# Side-chain requirements of a minibinder against a bacterial phasin domain

## The starting design and its pose

The starting design is an 87-residue minibinder whose two helices, joined by an acidic loop, lie against the helices of its target, a bacterial phasin domain-containing protein. Every statement about binding rests on a prediction of the interface, and neither structures nor outcomes are measured.

Target sequence: MLQLEMIKQMIEFNRTAFDNTFKAMSMVQDQTEEMLLAYMEKAPWMPSEGKKVLKEWLDKCKKARDEYKKIVNDGFKKMEDIFSKSEKEAKKSAEAKSK

Starting design: DDDEEREIIEELLEVIREIIRKIAKLAIKFFDDAPDSDDDSDDDDPPDYDDADDAAKDVLKSLVAFFISPFIHQLQQIDKFIDDLSD

A model of the two together, with the target as the first chain:
Amino acid sequence: MLQLEMIKQMIEFNRTAFDNTFKAMSMVQDQTEEMLLAYMEKAPWMPSEGKKVLKEWLDKCKKARDEYKKIVNDGFKKMEDIFSKSEKEAKKSAEAKSK
Amino acid sequence: DDDEEREIIEELLEVIREIIRKIAKLAIKFFDDAPDSDDDSDDDDPPDYDDADDAAKDVLKSLVAFFISPFIHQLQQIDKFIDDLSD
Repeated sequence: MLQLEMIKQMIEFNRTAFDNTFKAMSMVQDQTEEMLLAYMEKAPWMPSEGKKVLKEWLDKCKKARDEYKKIVNDGFKKMEDIFSKSEKEAKKSAEAKSK
Repeated sequence: DDDEEREIIEELLEVIREIIRKIAKLAIKFFDDAPDSDDDSDDDDPPDYDDADDAAKDVLKSLVAFFISPFIHQLQQIDKFIDDLSD
């Protein structure tokens, strides 16, 4: 009972921390990508193939970011489902004992 | 019951460890697919082009490390905390 509540609070705190950190990191990533693209537009010595390669790498980074978010959110959802199922069973067991 | 709480804790630990494995696999795949492979433009490229490529690689690696490393560390600390509670 108490151990599961402590674990639940820790998981909820980490979910909130992840959401806030992911938003902040995504803003930094967007700013960094804008800066890289601006530098390439100001770099006439860079060939168009270099610009294409950088754009592909930035797309891969955004895709990795999206996969990272999905992995973490799916994991938190599984853990939330485990807690929700456990709370229902504990409540039913306590009511059955009291009758 | 202790058996029911232990099963719930074990399910939670399995999910946490699965998240860590999936994130680690994602990071390894990203670094293997990163622009460290050149195919054949090996002697005609100017040095400035190589410097820009290195800078892009450094930025991408920094973003991945900045996103992933602290969260993996947090998950490992939760795993250790839960193991200590089970004792």

The interface is mostly hydrophobic. On the binder's first helix, L12 meets target M79, I82 and F83, while I23 meets target Y68 and V72. The second helix places L60 against target W57, L58 and C61, and F71 against target F18, Y68, V72 and F76, before ending beside target I7 and M10.

## The contacts around target Y68

The first variant combines I23M, F66Y and F71Y. Binder I23 and F71 share target Y68 and V72, and binder F66 rests on target M25. Together the mutations are predicted to weaken binding. No reliable pose emerges, so the contacts offer no explanation, although burying a tyrosine hydroxyl could be costly.

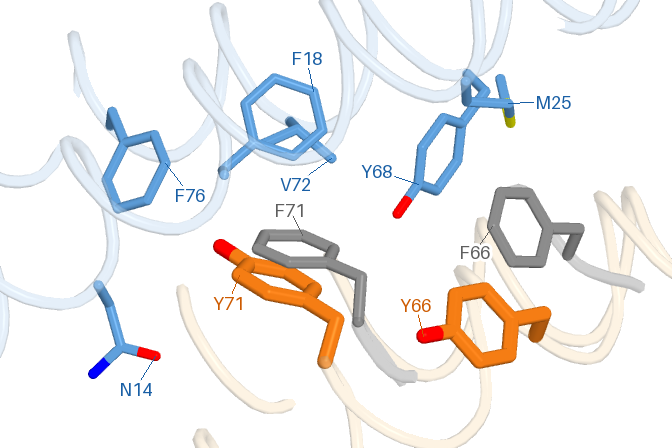
F71Y and F66Y are shown with old side chains in gray, new ones in orange, and target residues including F18, M25, Y68 and F76 in blue. Throughout, dashed lines are the polar contacts of just the one model drawn; the discussion ignores those that don't recur across predictions.

The next carries K22H, I23L and V59A. Binder K22 touches target I71 near the like-charged target K78, I23 lies on target Y68 and V72, and V59 grazes target T32. This variant is expected to be a weaker binder. H22 keeps target I71, L23 exchanges target V72 for I71, and A59 has no lasting contact. Altered branching at position 23 may spoil the fit, but its effect is not isolated. The starting design remains the running best.

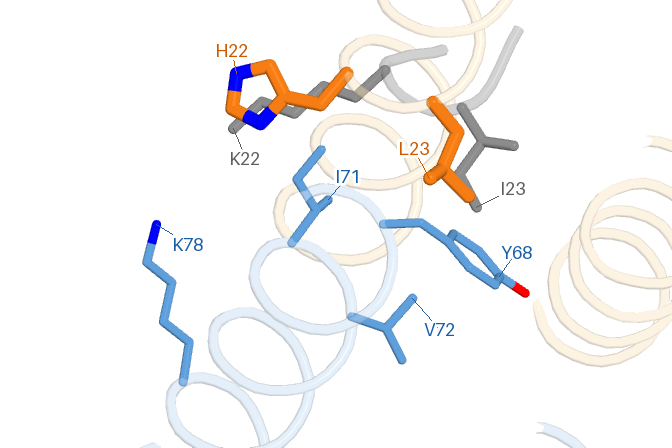
I23L and K22H appear beside target Y68, I71, V72 and K78.

## The loop and the margins of the interface

D44V changes a loop aspartate with no stable partner on the target. Predicted binding is essentially unchanged. The valine finds no partner either, which probably makes the chemistry here unimportant.

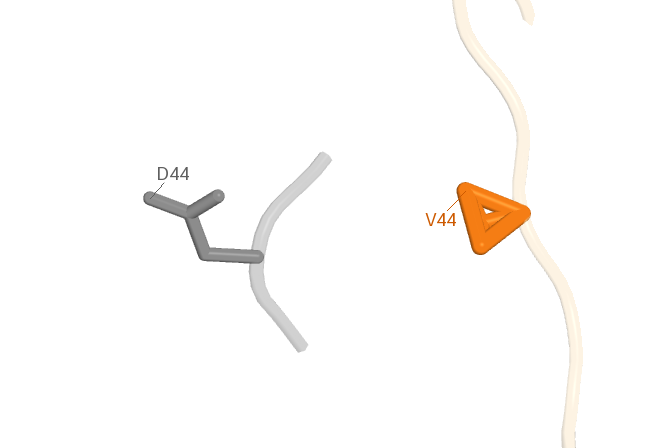
D44V is shown with the old binder laid onto the new pose and no target residue near enough to draw.

V59G removes the side chain that brushes target T32. The variant is predicted to bind about as tightly as the running best. Glycine makes no lasting contact, while binder L63 and F67 reach target V28. The valine seems dispensable, suggesting that V59A was not behind the earlier loss.

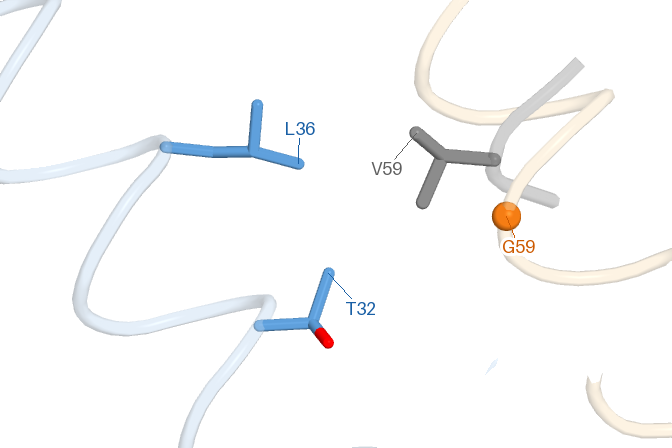
V59G is drawn with target T32 and L36.

E11Y replaces a glutamate that only just reaches target I82. Expected affinity stays level. The tyrosine settles against that isoleucine, but the contact may be too peripheral to matter.

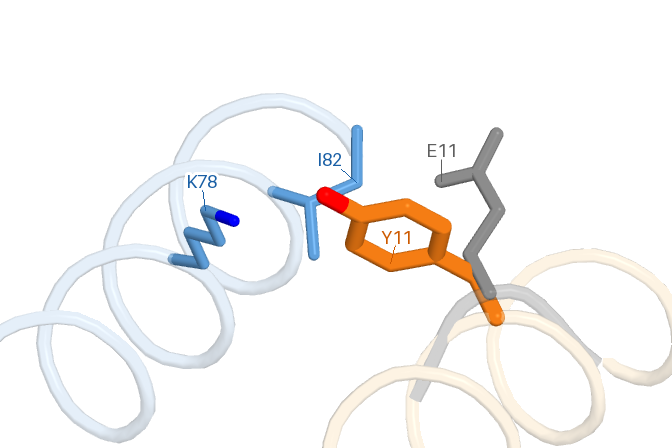
E11Y appears next to target K78 and I82.

A52I enlarges an alanine that has no persistent target contact. The mutation is predicted to leave binding much as it was. Isoleucine reaches target Y39, W45 and M46, while binder I9 loses target I7 and binder F67 loses target R65, so gains and losses may cancel.

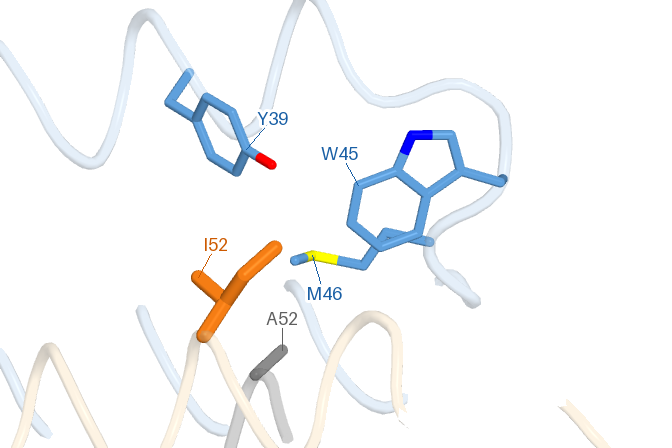
A52I is shown with target Y39, W45 and M46.

V15T introduces a hydroxyl where valine lies against target G75, K78 and M79. No appreciable change in binding is predicted. Threonine retains target K78 and M79, probably because its shape resembles valine's. None of these mutations is carried forward.

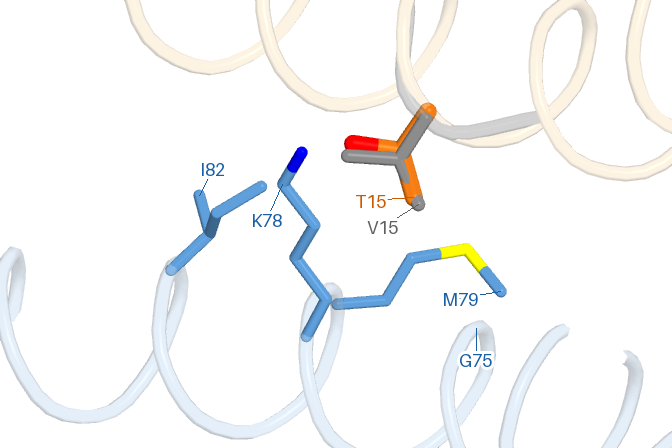
V15T is drawn among target G75, K78, M79 and I82.

Q74R lengthens a residue in glancing contact with target N14. It is predicted to strengthen binding, and the variant becomes the running best. Arginine lies against target N14 and forms a hydrogen bond to it, suggesting that its reach brings a donor to a polar group that glutamine engages poorly.

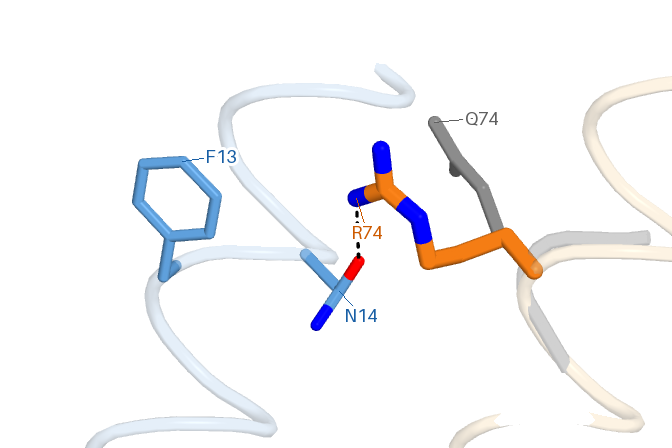
Q74R appears with target F13 and N14.

## The faces of the two helices

E4R, I19M and V64I are then made together. Binder E4 sits near the like-charged target E89, I19 touches target G75, and V64 has no regular partner. The variant is predicted to bind more tightly, and all three mutations join Q74R in the running best. R4 forms a salt bridge with target E89 and a hydrogen bond to the backbone of target S86. M19 spans target V72 and G75, and I64 reaches target M25 and C61. Both charge complementarity and fuller packing plausibly help, but their shares cannot be separated.

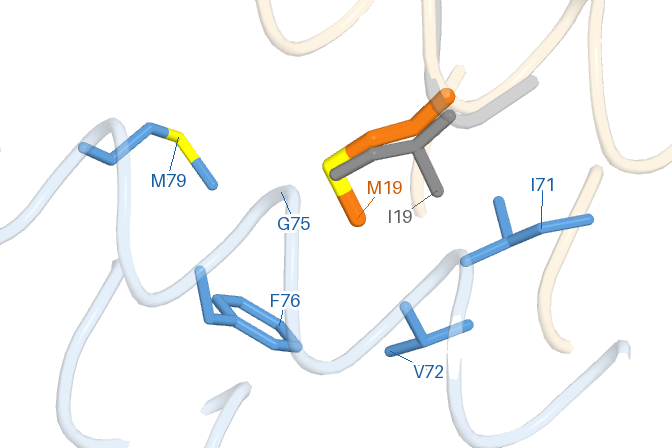
I19M is shown among target I71, V72, G75, F76 and M79.

D53E extends an aspartate that skims target M40, M46, G50 and V53. Predicted binding holds steady, and the mutation is not kept. Glutamate rests on target V53 but still presents a charge to a nonpolar patch, which may offset the closer contact.

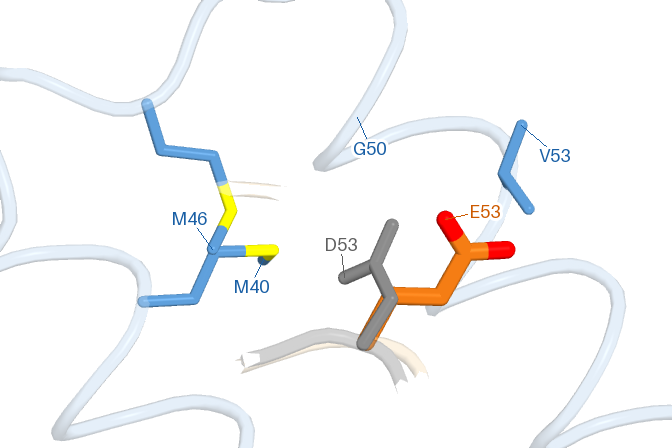
D53E is drawn with target M40, M46, G50 and V53.

I23R substitutes arginine for an isoleucine that now contacts target Y68 and I71. The variant is expected to be a far weaker binder and is set aside. It cannot be placed confidently on the target. A long, charged side chain is probably hard to accommodate on this hydrophobic surface.

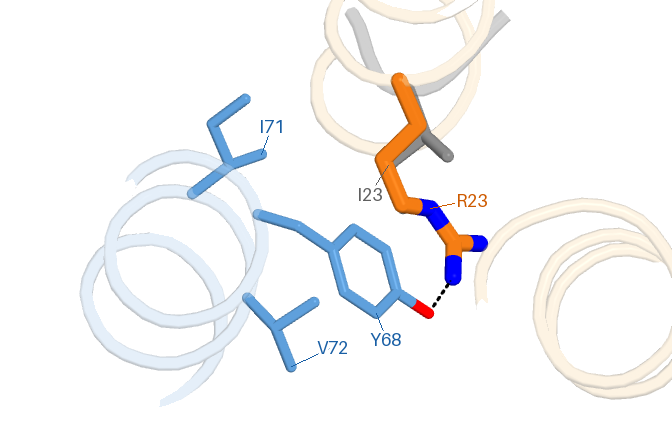
I23R appears beside target Y68, I71 and V72.

F71L replaces the ring seated among target F18, Y68, V72 and F76. It is predicted to weaken binding greatly, so phenylalanine stays. Leucine keeps the other partners but misses target F76, and binder I64 and I68 both lose target M25. This aromatic pocket appears to need the size and flat face of the ring as well as its hydrophobicity.

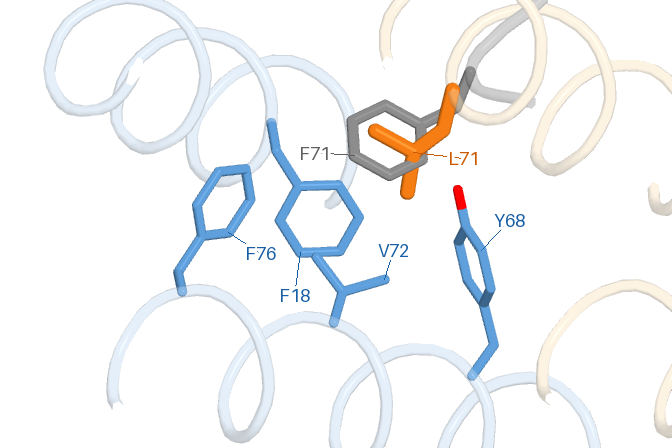
F71L is shown with target F18, Y68, V72 and F76.

K29R alters a lysine with no sustained target contact. Expected binding is about the same, and lysine is retained. Arginine forms a salt bridge with target E67, while binder R4 loses its hydrogen bond to target S86. The new ion pair may add little because water competes for both charges.

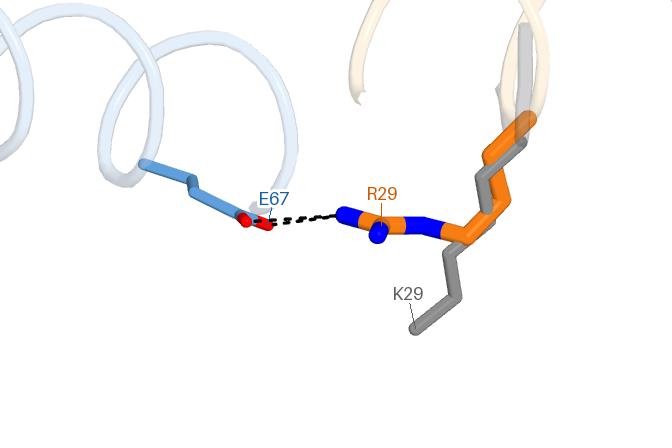
K29R is drawn with target E67.

Another variant combines L12A, Y49S and F71I. Binder L12 contacts target M79, I82 and F83, Y49 covers the target loop at W45, M46 and P47, and F71 fills the aromatic pocket. The combination is predicted to bind much more weakly and is dropped. A12 retains only target F83, S49 leaves the loop, and binder I71 loses target V72 and F76. Given F71L, removing that ring could be sufficient, although all three mutations give up packing.

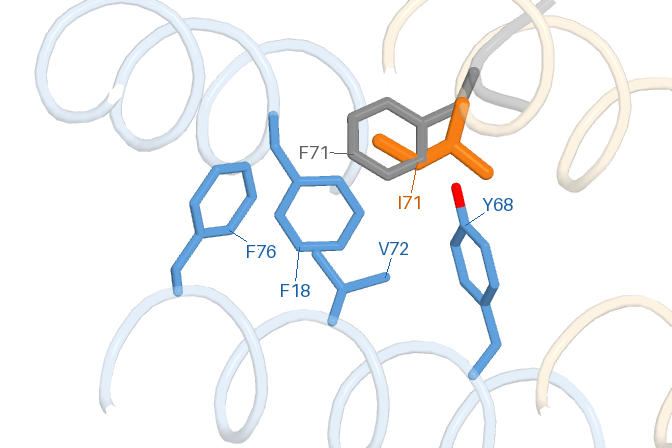
F71I appears among target F18, Y68, V72 and F76.

I68M changes the binder residue that bridges target M25 and Y68. It is predicted to have little effect on binding and is not adopted. Methionine holds only target Y68, which suggests some latitude in the shape of a nonpolar side chain here.

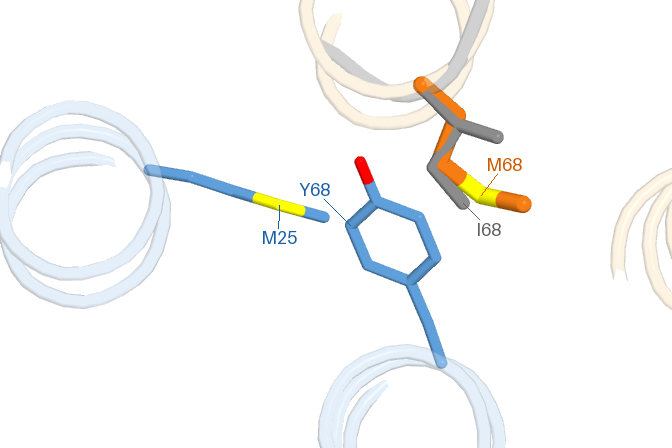
I68M is shown beside target M25 and Y68.

I68R puts arginine in place of the same isoleucine between target M25 and Y68. This variant is expected to be a much weaker binder, leaving the running best intact. Arginine finds no stable contact, and binder F30 and K57 both lose target W57. Since flexible methionine is tolerated, charge is the likelier difficulty.

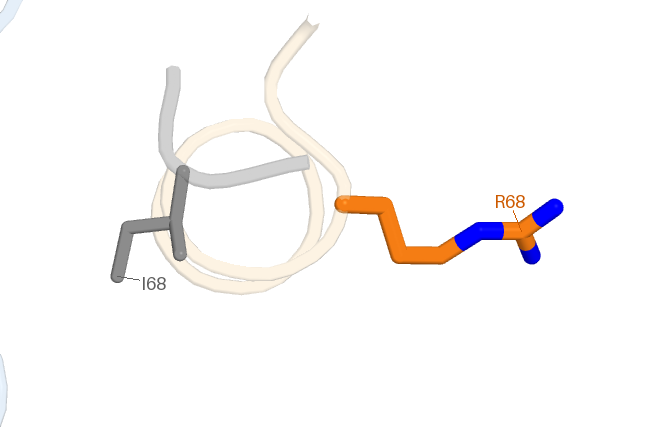
I68R is shown with the old binder superposed on the new pose and no target residue within drawing range.

I23E, L26A and A56Q follow as a set. Binder I23 touches target Y68 and I71, L26 spans target A64, E67, Y68 and I71, and A56 meets target L36. The set is predicted to weaken binding sharply and is discarded. The pose shifts, with E23 lying against target Y68 and V72 and hydrogen-bonding to the tyrosine, while A26 and Q56 make only faint contacts. The hydrogen bond probably cannot repay the lost packing and the cost of a carboxylate in nonpolar surroundings.

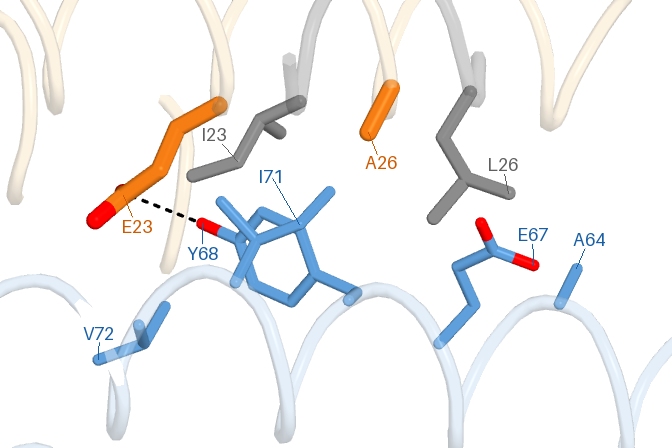
I23E and L26A are drawn with target A64, E67, Y68, I71 and V72.

## Along the binder's second helix

D53L returns to the aspartate loosely adjoining target M40, M46, G50 and V53. The variant is expected to be a stronger binder and becomes the running best. Leucine nestles against target G50, V53 and L54, and binder Y49 gains target G50. Beside the neutral result of D53E, this suggests that the patch rewards hydrophobic character more than extra reach.

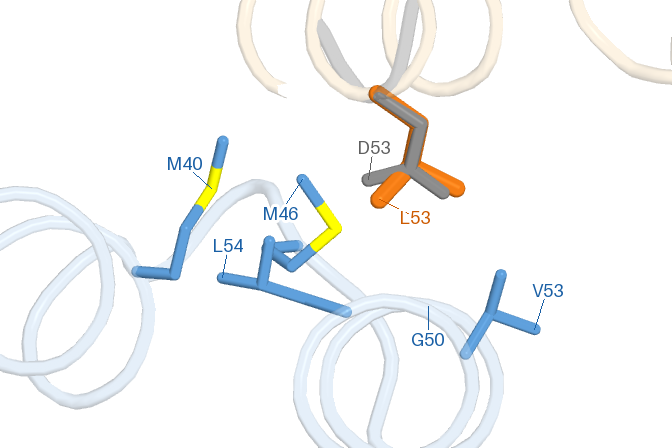
D53L appears with target M40, M46, G50, V53 and L54.

L63Y, I68D and I82M are made on this background. Binder L63 contacts target V28, Q29 and T32, I68 bridges target M25 and Y68, and binder I82 meets target I7 and M10. The variant is predicted to bind far more weakly and is not kept. Y63 gains a hydrogen bond to target E33, but D68 has no lasting contact, M82 retains only target I7, and binder Y49 loses target M46 and P47. By analogy with I68R, the charge at binder position 68 is a likely contributor, though the other mutations may share responsibility.

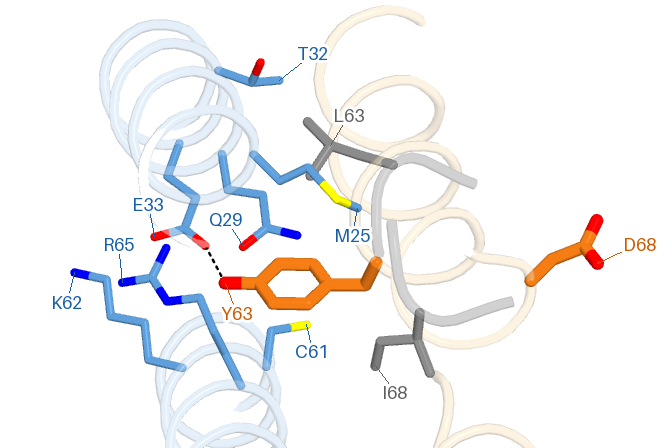
L63Y and I68D are shown with target residues including M25, Q29, E33, C61 and R65.

## What the target asks of a binder

The best design overall carries E4R, I19M, D53L, V64I and Q74R. Its interface is modelled with confidence, and it is predicted to bind far more tightly than the starting design.

Final design: DDDREREIIEELLEVIREMIRKIAKLAIKFFDDAPDSDDDSDDDDPPDYDDALDAAKDVLKSLIAFFISPFIHRLQQIDKFIDDLSD

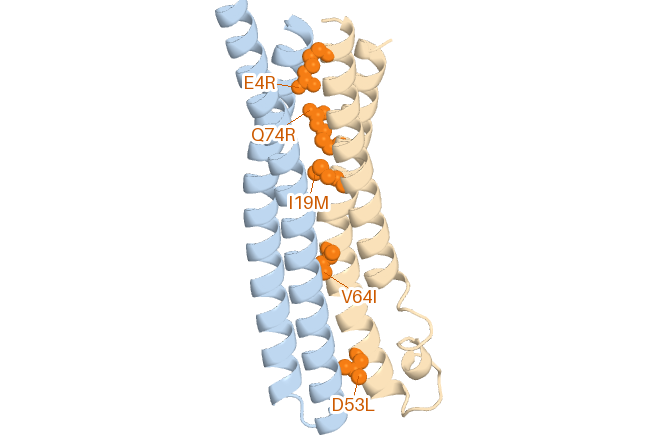
The final complex is shown with the target in pale blue, the binder in pale orange, and side chains that differ from the start as orange spheres.

The predictions favor, above all, a close-fitting hydrophobic core around target Y68. On the binder, that means phenylalanine at 71, isoleucine at 23, and a nonpolar residue such as isoleucine or methionine at 68. Binder L12, L26, Y49 and L63 extend the contact surface and seem worth keeping, although they are mutated only in combinations.

Beyond the core, the predictions favor leucine at binder position 53, against target V53 and L54, and arginine at binder position 74, within hydrogen-bonding reach of target N14. Binder R4, M19 and I64 are supported only as a group, and of these only M19 and I64 hold clear contacts in the final model. The mutations tried singly at binder positions 11, 15, 29, 44, 52 and 59 leave predicted affinity about level, even where they add contacts.

The predictions disfavor charge at binder positions 23 and 68 and a smaller, aliphatic side chain at binder position 71. In the variants that disrupt this core, new hydrogen bonds do not make up the predicted loss.